Designing a minibinder for a HIRAN domain-containing protein

An arginine stands at one end of the site, its long, positively charged side chain rising from a strand that also carries hydrophobic residues. The site belongs to the target, a HIRAN domain-containing protein from Pseudomonadota, and continues across a short helix and its flanking loops. All structures and binding effects described here come from computation, and none has been measured.

Target sequence: MIRRSFLRMFLGAAAHTALPTAAIAAPARRILLQTSPLAGFQYHDGQALWPLLRTGSPLQLSREADNRHDPRAVAVLFMGRRIGYIPRIENTAISQLLDRGEKLSASVATLEESRNPWRRVSVAVELVA

Starting binder: ERRERRRRLARLLRFMIRDYVEMMRDADSDGDFDDDEARTILATNASRIRAILRVLEEEEEEE

Predicted complex (target, then binder):
Amino acid sequence: MIRRSFLRMFLGAAAHTALPTAAIAAPARRILLQTSPLAGFQYHDGQALWPLLRTGSPLQLSREADNRHDPRAVAVLFMGRRIGYIPRIENTAISQLLDRGEKLSASVATLEESRNPWRRVSVAVELVA
Amino acid sequence: ERRERRRRLARLLRFMIRDYVEMMRDADSDGDFDDDEARTILATNASRIRAILRVLEEEEEEE
């Protein structure tokens, strides 16, 4: 399936043959929107997943519009398991962009061993064009 | 396409900033439970939105 099913994800065999600049042809542009500490790390699966987390690890954002405690809640997942949330004090732009179908990408920006859970992980959120 | 998307997002962010300014004013006048926390949440969110707007406007100018 390299050419049809999997390669549809890459969109790209023909693009590879265009030029060396096709290898650097304008992929989806990424614009860093914000970097935030991860809220609630101590209350979810972050402790169990800590040995696997690395700077640059891909994270997923999951909009929780029905969260009764925060209608703008955005959960942060690693390998499909929740490790925390984007902080309430700075989640409005991210939640609203997600609600409007914008493509966002998240990753681990920094990691630190700390007794303060708020310092353990920070999340970079990028707009994907 | 890319420019129009950024313009649409910038308009959305400007709209959100206006809403947050109005919410901060209403929270100040209502004496809501946890007023200081609510005010901080609104102000910090507004500051974050302004920062994102600035990034999007800079990208638009470069094109």

The binder has 63 residues and meets the target with two helices. Each step edits the parent sequence, meaning the best design so far, and is judged against it.

Step 1. E59→A removes an acid from the binder's second helix, where it rests against target R29 and forms a salt bridge with it. The result is a large predicted loss, and the variant has no reliable placement on the target. Alanine offers the arginine neither charge nor a hydrogen bond, which may be the cause. The edit is dropped.

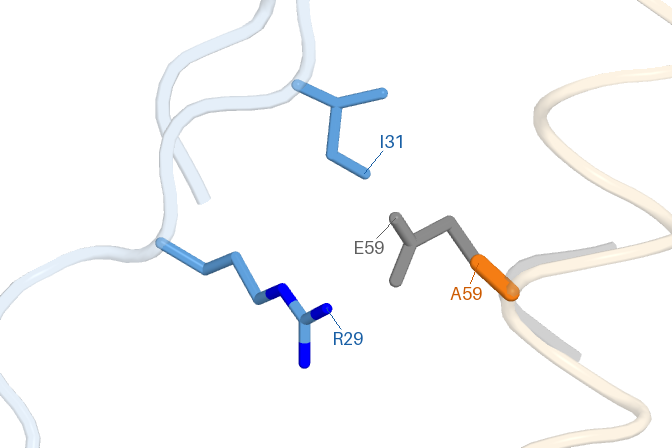
E59→A near target R29 and I31, with the old side chain in gray, the new one in orange and the target's residues in blue. In every panel, a dashed line is a polar contact in that particular model; the text follows the consensus of the predictions, so the two can differ.

Step 2. R6→Y + R48→N replaces an arginine in each binder helix. R6 has no lasting target contact, while R48 lies against target Q34 and pairs with E90. Together the edits are predicted to diminish binding sharply, and neither is kept. No dependable complex emerges. Losing the salt bridge may matter, but the two effects cannot be separated.

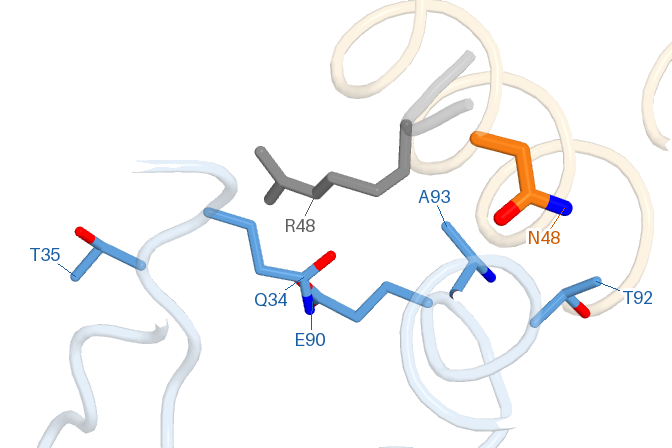
R48→N with target Q34, T35, E90, T92 and A93.

Step 3. L56→M changes a second-helix leucine that only grazes target I31. A predicted loss follows, so leucine stays. The variant's position is uncertain, and so faint an original contact does little to explain why.

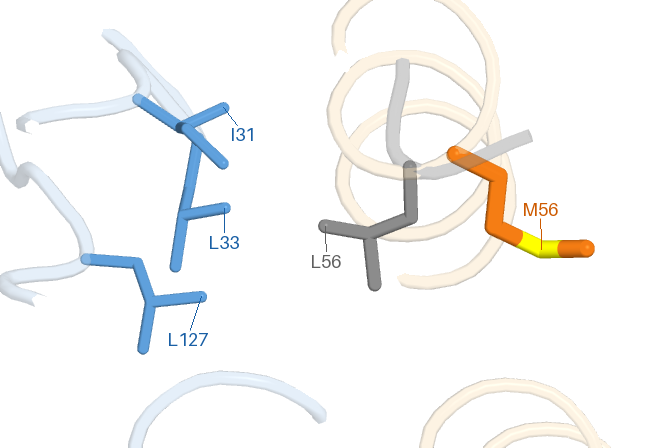
L56→M beside target I31, L33 and L127.

Step 4. I52→V trims one carbon from a second-helix residue that sits against target L33. This brings a large predicted gain and becomes the parent sequence. V52 touches both I31 and L33, and binder R5 gains a hydrogen bond to the backbone of target A129. The smaller hydrophobic side chain plausibly lets the helix settle more snugly over the strand.

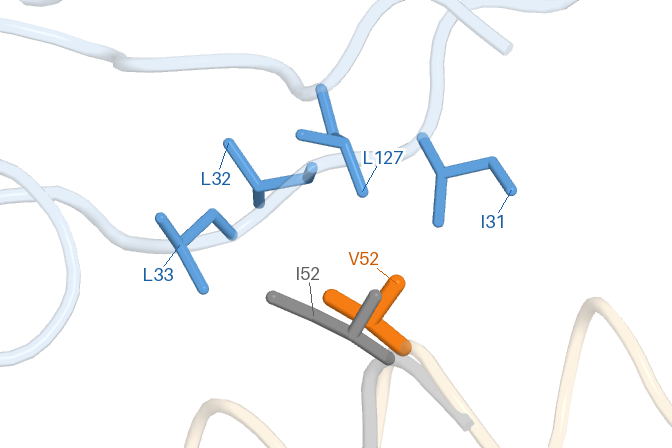
I52→V with target I31, L32, L33 and L127.

Step 5. N45→L alters a second-helix asparagine that nestles against target T92 and A93 and hydrogen-bonds to their backbone. The edit is predicted to diminish binding greatly and is discarded. The model finds no convincing arrangement. Leucine is similar in size but cannot hydrogen-bond through its side chain, so it probably leaves backbone groups near the start of the target helix unsatisfied.

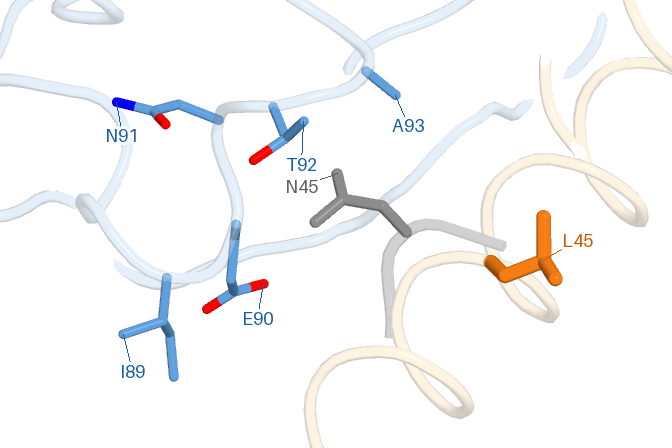
N45→L with target residues I89 through A93.

Step 6. E59→L puts a hydrophobic side chain in place of the binder's salt-bridge partner for target R29. The predicted loss is large, and E59 remains. As with alanine, the binder cannot be placed with confidence, suggesting that nonpolar bulk is no substitute for a polar partner.

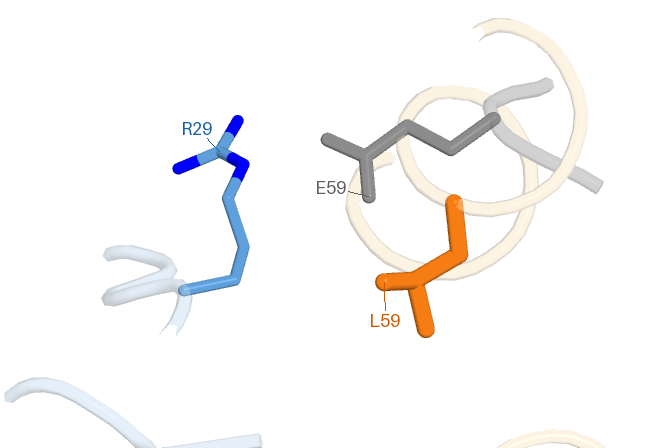
E59→L opposite target R29.

Step 7. R6→L + E37→R changes binder R6, which now brushes target R29 and A129, and reverses the charge of the second-helix residue paired with target R88. The pair is predicted to diminish binding and is set aside. L6 just reaches A129, and R37 finds no stable partner. Binder D19 and Y20 form new hydrogen bonds, to target Q96 and the A93 backbone respectively, but the R5–A129 and Y20–Q96 bonds disappear. Repulsion from R88 is plausible, though either edit could be responsible.

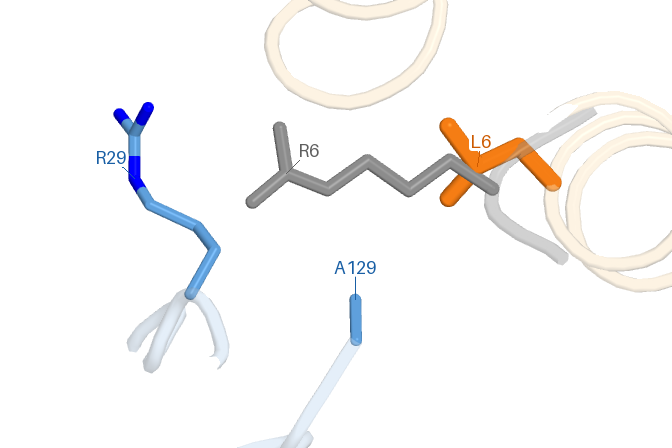
R6→L near target R29 and A129.

Step 8. I41→T places a smaller, polar residue where the binder's second helix leans on target I89. A large predicted loss leaves the parent sequence as it is. No trustworthy binding arrangement appears, perhaps because a hydroxyl is poorly suited to a hydrophobic neighbor.

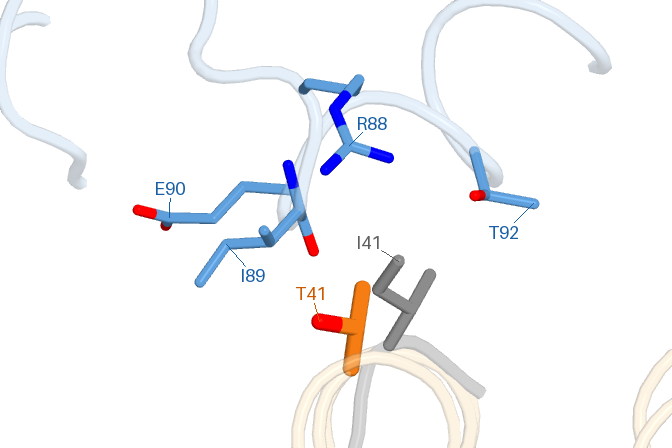
I41→T with target R88, I89, E90 and T92.

Step 9. R6→G strips away the first-helix side chain that skims target R29 and A129. This is predicted to diminish binding, so arginine is retained. G6 makes no sustained contact, and R5 loses its bond to A129, although binder F33 now meets target I89. Glycine may loosen this end of the helix, and the arginine's light contacts may also count.

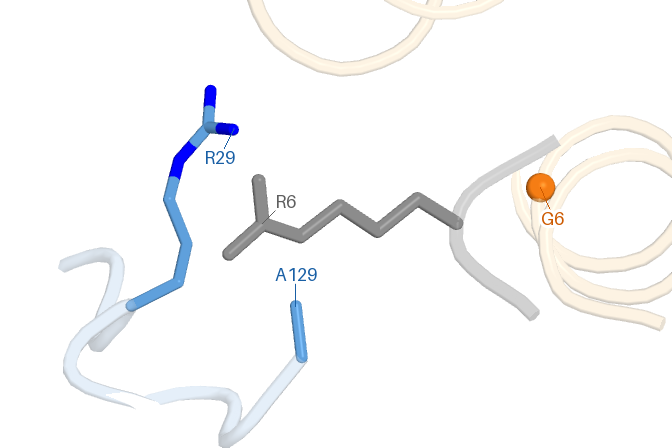
R6→G near target R29 and A129.

Step 10. L9→I moves the branch point of a first-helix side chain lodged against target E102, L127 and A129. The outcome is a large predicted loss, and the edit goes no further. I9 keeps E102 and L127 but misses A129, and the whole binder shifts. F33 reaches target I89, while the R5–A129 and Y20–Q96 bonds and binder L12's contact with E102 are lost. Branching next to the backbone seems to fit badly here, even at equal volume.

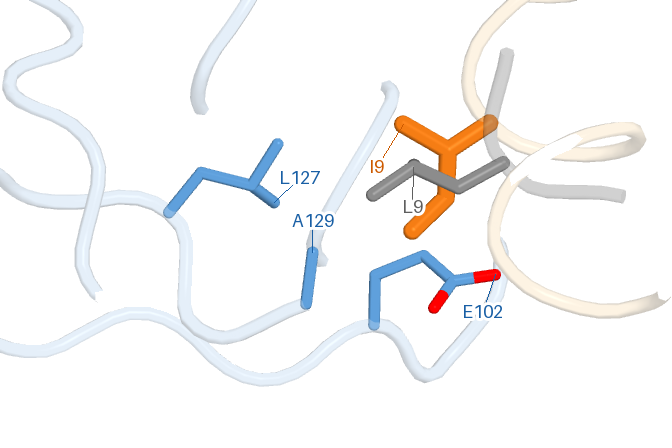
L9→I with target E102, L127 and A129.

Step 11. L12→Y enlarges a first-helix residue lying against target R100 and E102. It gives a predicted loss and is not adopted. The tyrosine touches L97 and R100 but leaves E102, and R5 again gives up its bond to A129. The ring may be too bulky to sit where leucine does.

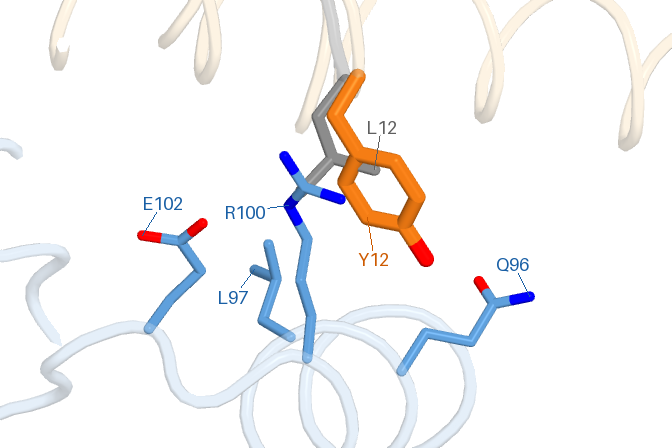
L12→Y with target Q96, L97, R100 and E102.

Step 12. N45→Q lengthens the binder amide that contacts target T92 and A93 and bonds to their backbone. The edit is predicted to boost binding and joins the parent sequence. Q45 keeps the A93 hydrogen bond and lies against E90 and T92, while binder R2 gains a bond to the backbone of target A26. Unlike leucine, glutamine preserves the amide, and its extra reach likely improves the fit along the loop.

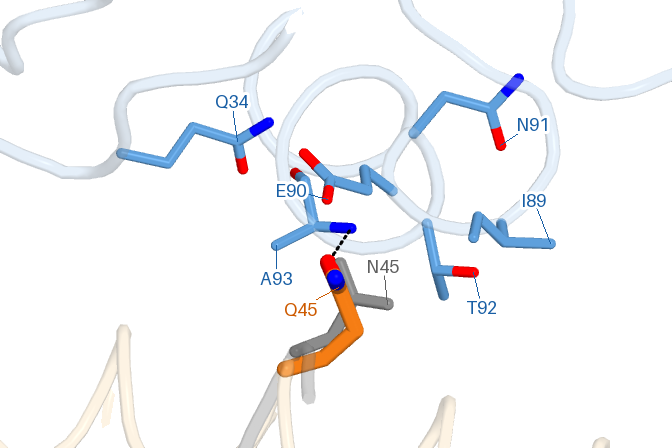
N45→Q with target Q34 and residues I89 through A93.

Step 13. Y20→F + D36→R edits both binder helices. Y20 rests on target T92 and Q96 and hydrogen-bonds to Q96, whereas D36 has no persistent target contact. Binding is predicted to diminish markedly, and both edits are dropped. The complex is too uncertain to read. The missing tyrosine hydroxyl is a reasonable suspect, but the charge reversal could contribute too.

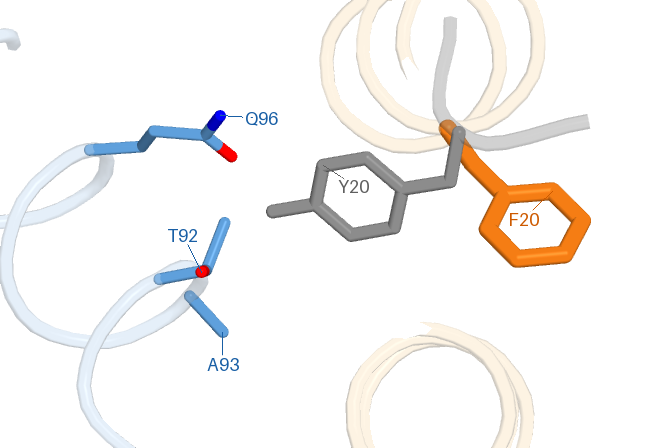
Y20→F with target T92, A93 and Q96.

Step 14. E59→S exchanges the binder acid paired with target R29 for a short, neutral hydroxyl side chain. Predicted binding is essentially unchanged, and the parent sequence keeps E59. S59 hydrogen-bonds to R29, while binder R5 gains a salt bridge with target E102 and V52 reaches L127. Set beside alanine and leucine, this suggests that R29 needs a hydrogen-bond acceptor, which need not be charged.

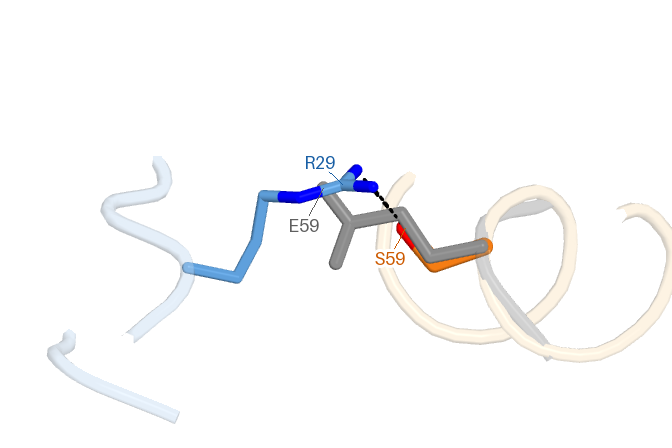
E59→S opposite target R29.

Step 15. R48→Q neutralizes the binder residue that lies against target Q34, hydrogen-bonds to it and forms a salt bridge with E90. A large predicted loss results, and the parent sequence stands. Q48 still touches Q34 but makes neither polar link. Binder Y20 moves from Q96 to A93, D19 bonds to Q96, and L12 leaves E102. In this setting, the new contacts apparently fail to make up for those lost.

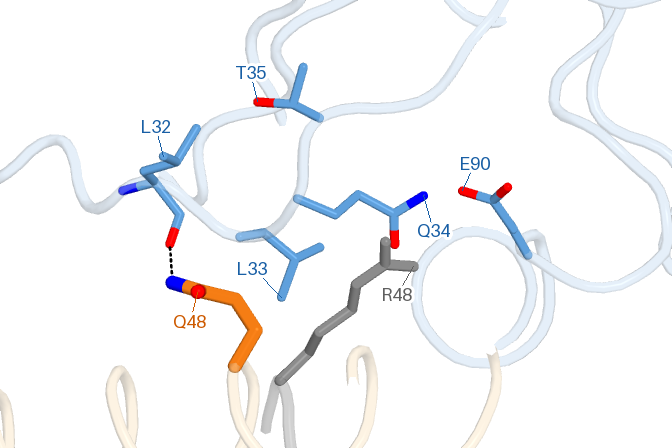
R48→Q with target L32, L33, Q34, T35 and E90.

Step 16. I41→A + R48→Q shrinks the binder residue against target I89 and again replaces the arginine linked to Q34 and E90. The combination yields a predicted gain and is carried forward. A41 still touches I89, now joined by binder E37, and Q48 rests on Q34. Y20 adds contact with A93 and a bond to its backbone without leaving Q96, while Q45 no longer leans on T92. Since R48→Q alone is a predicted loss, alanine makes the difference in this background, perhaps by letting the helix sit closer without threonine's hydroxyl. I41→A is untested on its own.

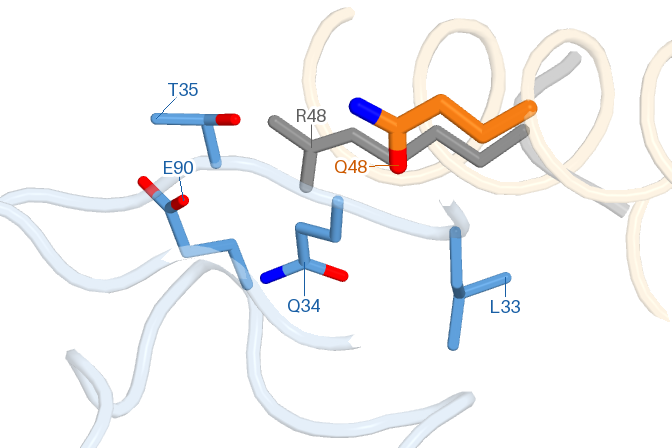
R48→Q with target L33, Q34, T35 and E90.

The best design overall is that of step 16, carrying I41→A + N45→Q + R48→Q + I52→V. It has a confidently modelled interface and shows a large predicted gain over the start.

Final binder: ERRERRRRLARLLRFMIRDYVEMMRDADSDGDFDDDEARTALATQASQIRAVLRVLEEEEEEE

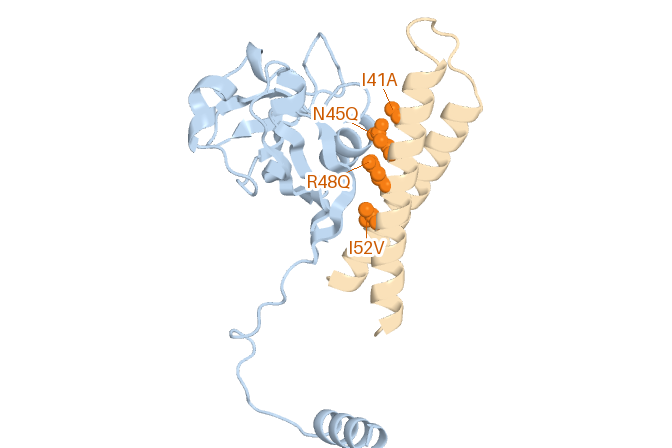
The final complex, with the target in pale blue, the binder in pale orange and the side chains that differ from the start as orange spheres.

The predictions favor compact hydrophobic side chains over the target's strands and their surroundings. Valine at binder position 52 covers I31, L33 and L127, with leucine at 56 beside I31. Leucines at 9 and 12 span L127, E102 and R100. Isoleucine at 9 or 52, tyrosine at 12 and methionine at 56 are all less favored.

They also favor well-placed polar groups: an amide at binder position 45, preferably glutamine, for the T92 and A93 backbone, and glutamate or serine at 59 for R29. Nonpolar replacements at either position are best avoided. Tyrosine at 20 bonds to A93 and Q96 and is worth keeping, although its replacement is tested only in a pair. Arginine at 6 is preferred to glycine. Near target I89 and Q34, the predictions favor alanine at 41 together with glutamine at 48, and disfavor both threonine at 41 and glutamine at 48 while I41 remains.